# Fitting a minibinder to a bacterial phosphatase

The target is a tyrosine-specific protein phosphatase domain-containing protein from the Terrabacteria group: MDAPTPESYWVDPGRLLAGKYPGAIDPAGMEAKLPLLLAGGVTLFVDLTQDYELGPYAHLVDGAARHVRMSIPDMGVTTPDQMRRTLDVIDRERDRGGLPYVHCWGGAGRTGTVVGCWLVRHGLDGAEALRRITALRAGSPELWLDSPQTDAQRAMVRAWREPA

The starting binder has 66 residues: MDLKKLLKSDIFLELAYKAIKKLPSAGFTKEDLEEIKEFVKEHGEYHFGSEKVAKEFEELLDEALK

Co-folded model of the target and the binder:
């Protein structure tokens, strides 16, 4: 099953999609990625960017899908409680029969951290989760970029346990 | 400054683009500007989601390197 855009990949086919920021830096934009993601069935955009990073797109999907910001600092991690809440947002949407799309800007660092913790929640150990992300991104145009990107991000995935 | 590490971050290249649009070198050394230029040539179109913006940034970097 092909992902809706070259910059996206299935974490769980038909049930969880991850990837790159779905907009463009300039207003004219080179690609109309949002319609492809919507046609692919995305019902919720889980946006890991800080609000100052890129132009907003939530208004462009209004009426078709929802947008929630669960920001993580670029090259950084979040708290265990905030990661738990992010994973809960993802799983609640899946439980309703929707399709969440998890993204940051590049689709590698912060996105890989969330996907990795999600995989651990759903049964993999941390090392298996990290290997799975590499495999899931095998068709990516940016294989040169590690996912997750930093030692702290990989450590969060390796050690992921649900907070008490 | 470890420019290779910064270039891998999501937001550094956008910040550099905005700064260099305002001030030609924006406080970068020529060596830094050349490294940014090489990165933009290879990865800029994908990074910005725009061939036009990537080409504009290459031109700004060329001007700053004069």
């Amino acid at each position: 099953m092909d992902a809706p855009t070259p910059e996206s990949y299935w974490v769980d086919p038909g049930r969880l999609l991850a990837g790159k920021y779905p907009g463009a830096i300039d207003p004219a934009g080179m690609e109309a990625k949002l319609p492809l993601l919507l046609a692919g069935g995305v019902t919720l955009f889980v946006d890991l960017t800080q609000d100052y990073e890129l132009g907003p797109y939530a208004h462009l999907v209004d009426g078709a899908a929802r947008h929630v910001r669960m920001s993580i600092p670029d090259m950084g991690v979040t708290t265990p409680d905030q990661m738990r809440r992010t994973l809960d947002v993802i799983d609640r949407e899946r439980d309703r029969g929707g399709l969440p799309y998890v993204h940051c800007w590049g689709g590698a660092g912060r996105t890989g951290t969330v996907v990795g913790c999600w995989l651990v929640r759903h049964g993999l150990d941390g090392a298996e989760a990290l290997r799975r992300i590499t495999a899931l991104r095998a068709g990516s145009p940016e294989l040169w970029l590690d996912s997750p990107q930093t030692d702290a991000q990989r450590a969060m995935v390796r050690a992921w346990r649900e907070p008490a | 400054m470890d420019l290779k590490k910064l270039l891998k971050s999501d937001i550094f290249l956008e910040l550099a683009y905005k700064a260099i649009k305002k001030l030609p070198s924006a406080g970068f050394t020529k060596e830094d500007l050349e490294e940014i230029k090489e990165f933009v040539k290879e990865h800029g179109e994908y990074h910005f989601g725009s061939e036009k913006v990537a080409k504009e940034f290459e031109e700004l970097l060329d001007e700053a390197l004069k």

The site is mostly loops. The target offers nonpolar surfaces at Ile25, Trp105 and Trp144, negative charges at Asp26, Glu53, Asp74 and Glu142, and positive charges at Lys20 and Arg110.

Every structure and change in binding described here is computed, not measured. Each design makes substitutions in the template, the best binder so far, and these carry forward only if that design becomes the template.

## Around the target's Ile25 and Trp105

The first design puts tryptophan in place of Phe48 and proline in place of Val53. The starting binder has no reliable placement, so its contacts are unknown. This variant is predicted to bind about as tightly as the template, which stays. Both new residues touch the target's Ile25, and Trp48 adds a hydrogen bond between backbones, without evident benefit.

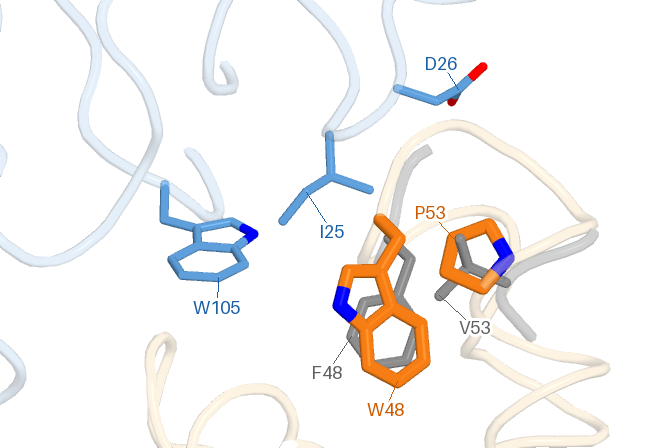
Tryptophan at 48 and proline at 53 near target Ile25, with old side chains gray, new ones orange and target residues blue. Each close-up shows one of several predicted models, with close polar atoms joined by dashes; a bond that most other predictions lack is treated as absent in the text.

Next come glutamine in place of Glu14 in helix 2, and arginine in place of His47 and leucine in place of Phe48 in helix 3. Against the template, predicted binding is better, and this design takes over. Gln14 and Leu48 lie against target Ile25, with Gln14 also reaching Trp105. Arg47 rests on target Trp144 and forms a salt bridge with Glu142. Nonpolar contact and charge pairing may together settle the binder.

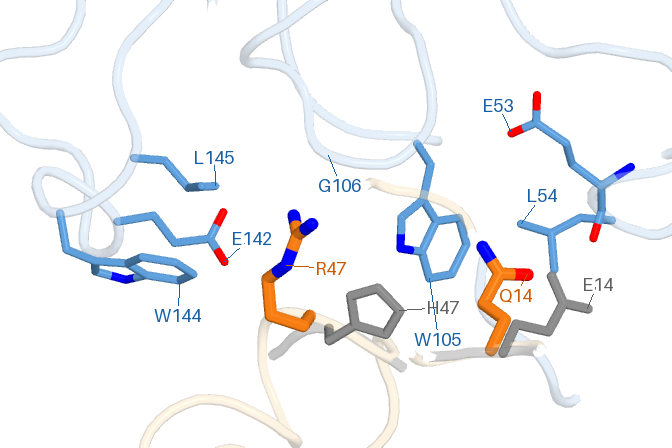
Arginine at 47 and glutamine at 14 among target Glu53, Trp105, Glu142 and Trp144.

## The pocket at the target's Arg110

Glutamine in place of Asp10 and methionine in place of Arg47 alter the partners of target Arg110 and Glu142, respectively. The prediction is a far weaker hit than the template. No dependable placement emerges, perhaps because neutral side chains cannot form those salt bridges.

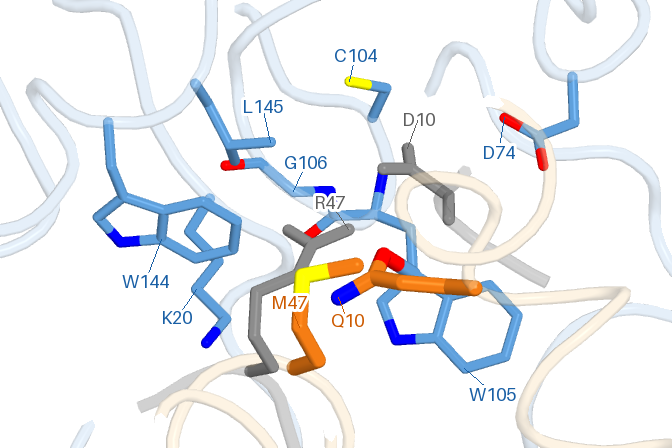
Glutamine at 10 and methionine at 47 near target Asp74, Trp105 and Trp144.

Another design has asparagine in place of Asp10, leucine in place of Ile11 and asparagine in place of Tyr46. On the target, Asp10 hydrogen-bonds to the backbone of Trp105 and Gly106, Ile11 touches Glu53 and Asp74, and Tyr46 covers Pro141 and Glu142. In the model it badly underperforms the template, and its contacts are unresolved. Asparagine keeps aspartate's size without its charge, a plausible cost, though the other substitutions could be responsible.

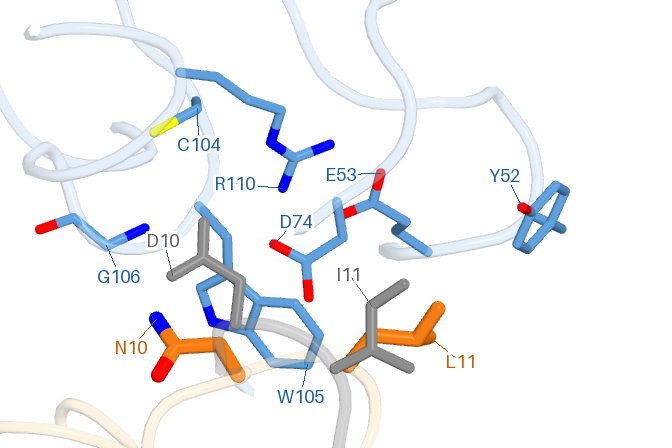
Asparagine at 10 and leucine at 11 near target Glu53, Asp74 and Arg110.

Alanine in place of Lys8, which lies along target Trp144 and Leu145, accompanies tryptophan in place of Asp10 in the pocket. Carrying both, the binder is expected to be far weaker than the template. It finds no settled position; tryptophan may be too bulky, and alanine too short.

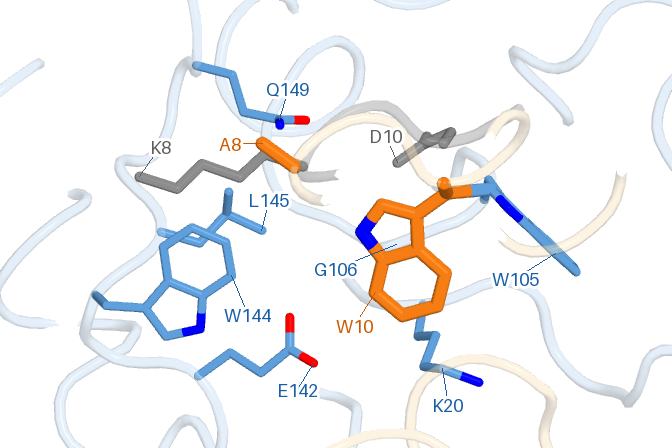
Tryptophan at 10 and alanine at 8 near target Trp105, Trp144 and Leu145.

## The flanks at the target's Ile25 and Trp144

Consider asparagine in place of Ile11, phenylalanine in place of Tyr17 and histidine in place of Gly49. Ile11 meets target Asp74, Tyr17 meets target Ile25, and the loop residue Gly49 grazes target Ala24 and Lys33. The combination hurts predicted binding and leaves the placement uncertain. Added polarity at 11 or crowding at 49 might explain it.

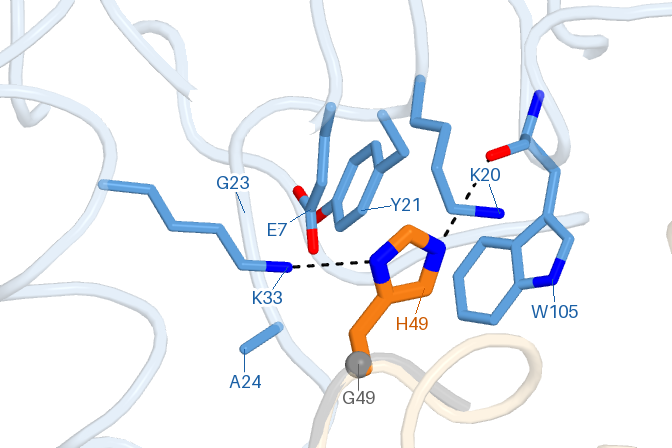
Histidine at 49 near target Gly23, Ala24 and Lys33.

Glutamate in place of Asp10 changes the partner of target Arg110, while valine in place of Gln14 and phenylalanine in place of Leu48 change neighbours of target Ile25. This variant is predicted to bind less tightly than the template, with no clear docking position. Glutamate preserves the charge, so length may matter too, although the accompanying substitutions blur that inference.

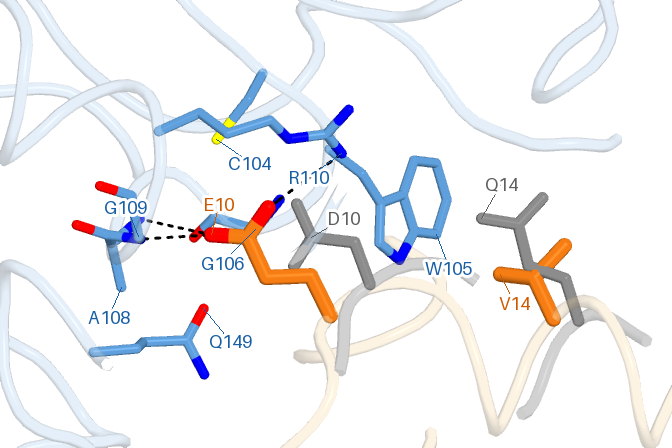
Glutamate at 10 and valine at 14 with target Trp105, Gly106 and Arg110.

The next design uses arginine in place of both Lys18, which has no stable contact, and Phe39, which leans on target Trp144. Against the template, computed binding is far worse, and no trustworthy complex results. Exchanging an aromatic contact for a charge at 39 seems the likelier cause.

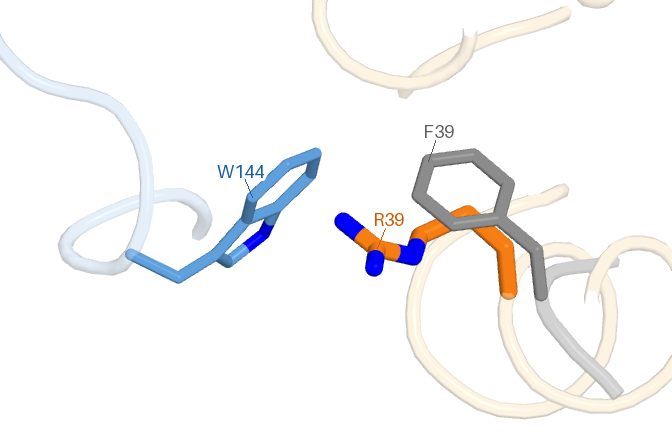
Arginine at 39 beside target Trp144.

Glycine in place of Gln14 removes a side chain touching target Ile25 and Trp105, and isoleucine in place of Lys52 changes one brushing target Asp26. The model gives a comparable hit, and the template stays. Gly14 only skims target Ile25 and Ile52 has no lasting contact, suggesting that neither old side chain is essential.

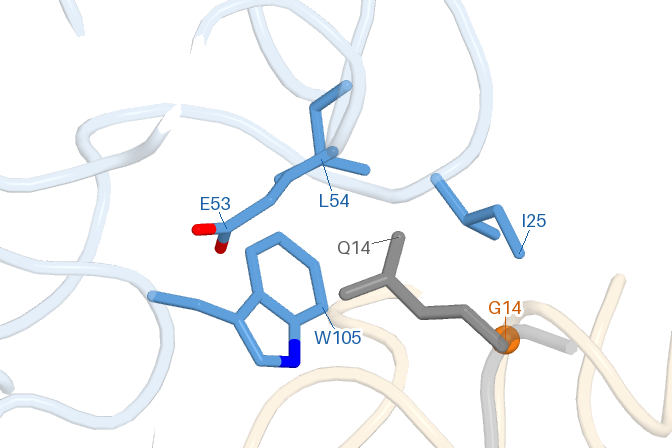
Glycine at 14 near target Ile25, Glu53 and Trp105.

## The binder's amino terminus and helix 2

Lysine in place of Met1 and isoleucine in place of Leu3 change residues with no regular target partner. This design is predicted to outbind the template by a wide margin and replaces it. Neither new residue engages the target. Elsewhere, binder Ser9, Gln14 and Tyr46 gain hydrogen bonds to target Asp74, Glu53 and the Pro6 backbone, respectively, while Asp10 and Arg47 lose theirs to target Trp105. The binder may sit slightly differently, but direct contacts do not explain the gain.

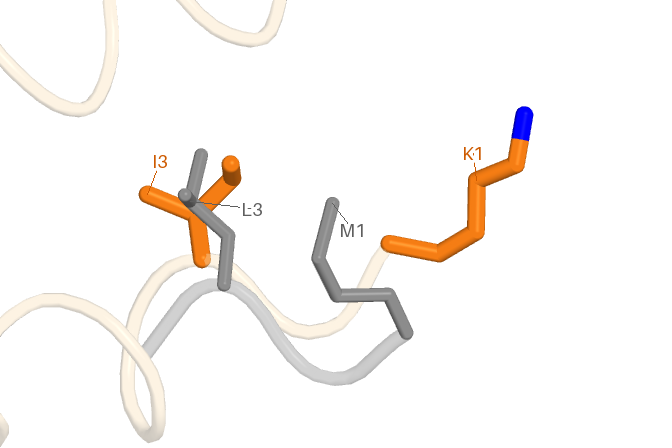
Lysine at 1 and isoleucine at 3, with no target residue close enough to draw.

In helix 2, lysine goes in place of Leu13, which touches target Trp105, and leucine in place of Tyr17, which touches target Ile25 and Asp26. With this pair, the binder is expected to be much weaker than the template. Its placement is unresolved, possibly because lysine brings charge to a nonpolar contact and leucine lacks tyrosine's reach.

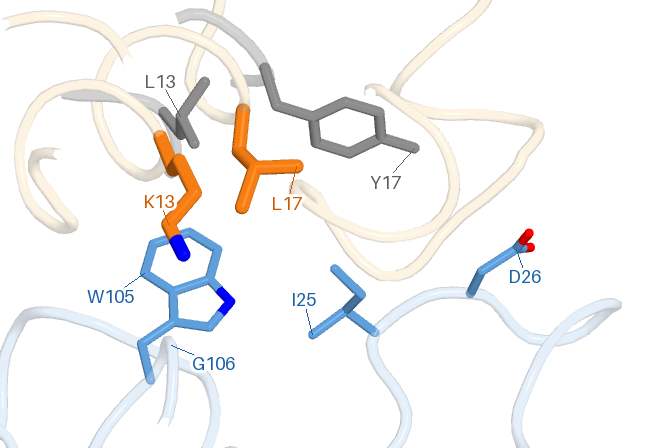
Lysine at 13 and leucine at 17 near target Ile25, Asp26 and Trp105.

Now take glutamate in place of both Asp10, paired with target Arg110, and Lys18, at the edge of target Leu54. This greatly hurts modelled binding, leaving no reliable contacts. The longer acid may fit the pocket poorly, and Glu18 may repel target Glu53.

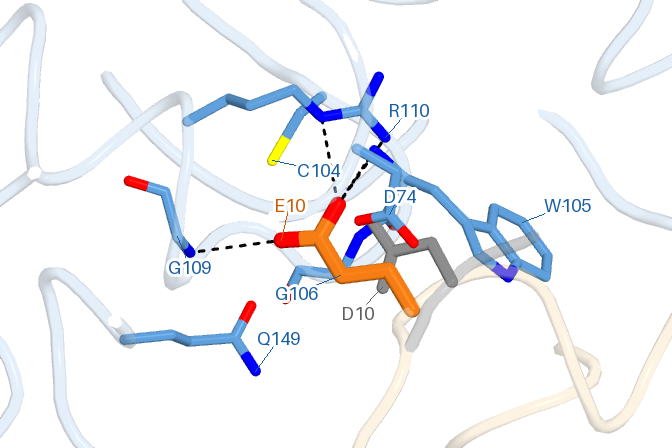
Glutamate at 10 near target Asp74, Gly106 and Arg110.

## The binder's helix 3

Glycine in place of Phe39 and arginine in place of Tyr46 exchange the rings that meet target Trp144 and Pro141, respectively. This variant is predicted to bind far less tightly than the template. Arg46 gains a salt bridge with target Glu142, but Gly39 holds no contact, and binder Ser9 and Gln14 lose their hydrogen bonds. A new charge pair apparently cannot offset the lost packing, and glycine may also loosen the helix.

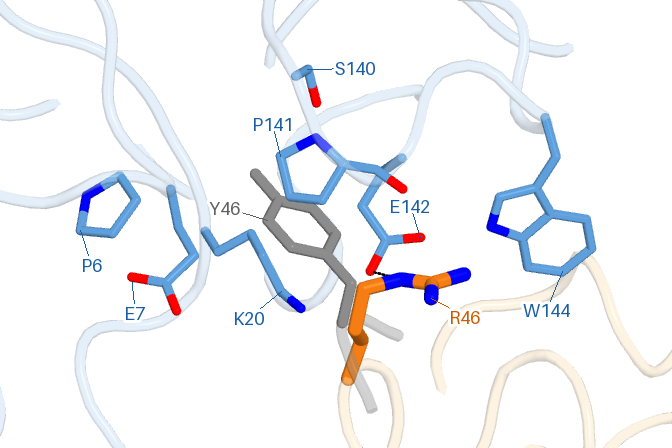
Arginine at 46 near target Lys20, Pro141 and Glu142.

Proline in place of Arg47, which rests on target Trp144, comes with isoleucine in place of Leu48, whose backbone hydrogen-bonds to that of target Ile25. Relative to the template, the prediction is far worse, with no definite placement. Proline may distort the backbone that makes this bond.

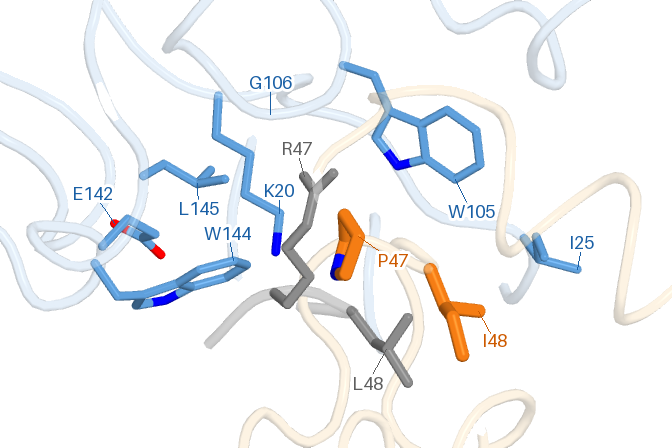
Proline at 47 and isoleucine at 48 near target Ile25, Trp105 and Trp144.

Leucine in place of Tyr46 and glutamate in place of Arg47 alter the surface facing target Pro141, Glu142 and Trp144. The computed result is a much weaker hit than the template. Contacts cannot be assigned, but losing the ring and bringing an acid near target Glu142 could both contribute.

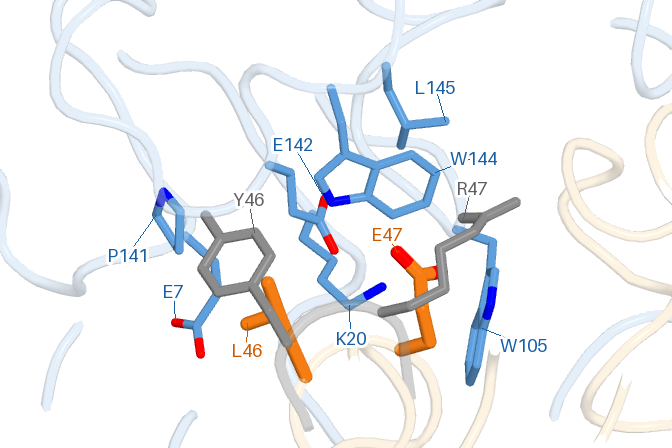
Leucine at 46 and glutamate at 47 near target Pro141, Glu142 and Trp144.

## From the target's Trp144 to Tyr52

Glutamate in place of Asp10, at target Arg110, joins tyrosine in place of Phe39 and phenylalanine in place of Arg47, both at target Trp144. The design is predicted to underperform the template severely and has no firm placement. Aromatic partners for that tryptophan seem insufficient, and glutamate's length is again a suspect.

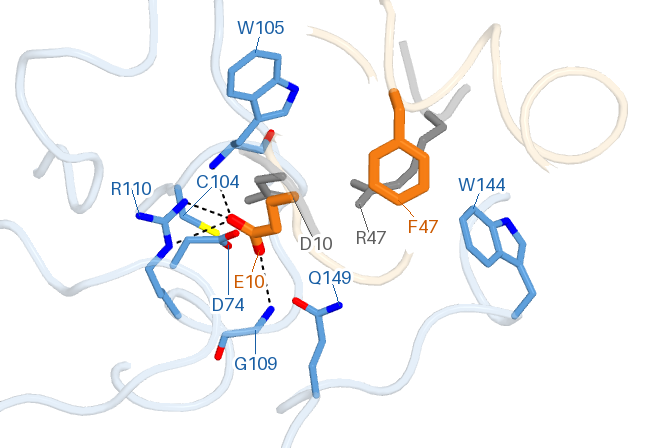
Glutamate at 10 and phenylalanine at 47 near target Trp105, Arg110 and Trp144.

Arginine in place of Asp10 and glutamine in place of Tyr17 change the partners of target Arg110 and Ile25, respectively. Carrying these, the binder is expected to be far weaker than the template. It cannot be positioned reliably, plausibly because the two arginines would repel.

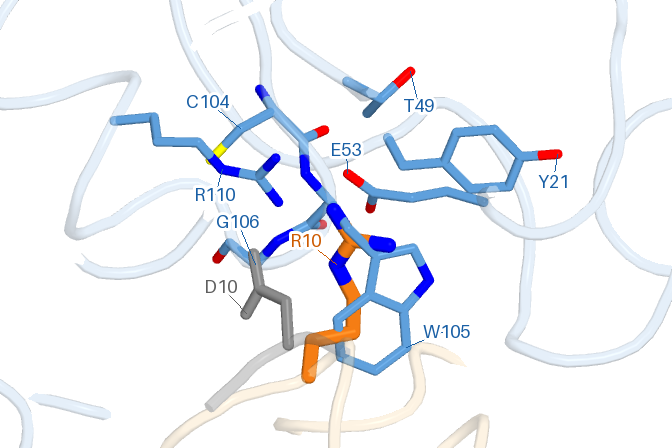
Arginine at 10, overlaid on the template's pose, near target Trp105, Gly106 and Arg110.

Consider valine in place of Ile11, which touches target Glu53 and Asp74, with glutamate in place of Asp32, which has no stable contact. The pair greatly helps predicted binding, and this design becomes the template. Val11 keeps the old contacts and adds target Tyr52. Binder Leu13 now reaches target Ile25, although binder Val53 leaves it, and Lys21 forms a salt bridge with target Asp26. The smaller branched side chain may seat helix 2 better, but its effect cannot be separated from that of Glu32.

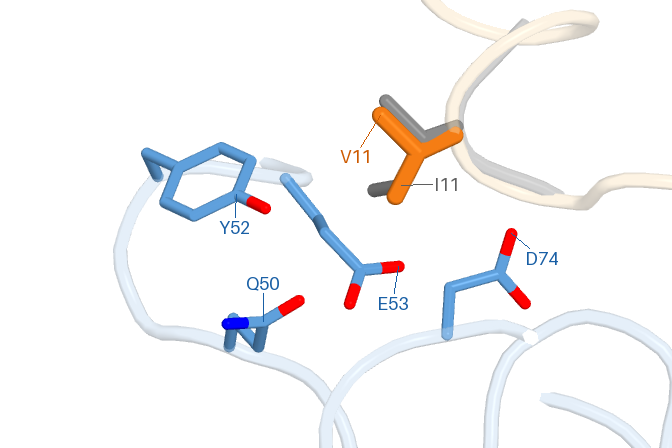
Valine at 11 among target Tyr52, Glu53 and Asp74.

## The whole interface

That design is the best overall, with a confidently modelled interface and far better predicted binding than the start: KDIKKLLKSDVFLQLAYKAIKKLPSAGFTKEELEEIKEFVKEHGEYRLGSEKVAKEFEELLDEALK

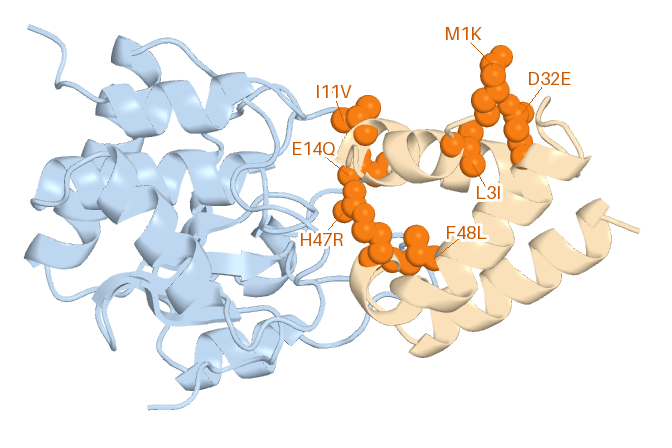
The final complex, with the target pale blue, the binder pale orange and side chains that differ from the start as orange spheres.

Because substitutions always come in groups, preferences at single positions are inferences. The predictions favor aspartate at binder position 10, pairing with target Arg110 and hydrogen-bonding to the Gly106 backbone. Beside it they favor a small branched side chain at 11 and leucine at 13 against target Trp105. Tyr17 and Leu48 cover target Ile25, while Phe39 and the long side chains of Lys8 and Arg47 surround target Trp144. An aromatic ring at 46 suits target Pro141, and position 14 appears more tolerant.

The predictions discourage lengthening, neutralizing or reversing the acid at 10, introducing charge at 13 or 39, removing the rings at 17, 39 and 46, and placing proline or an acid at 47.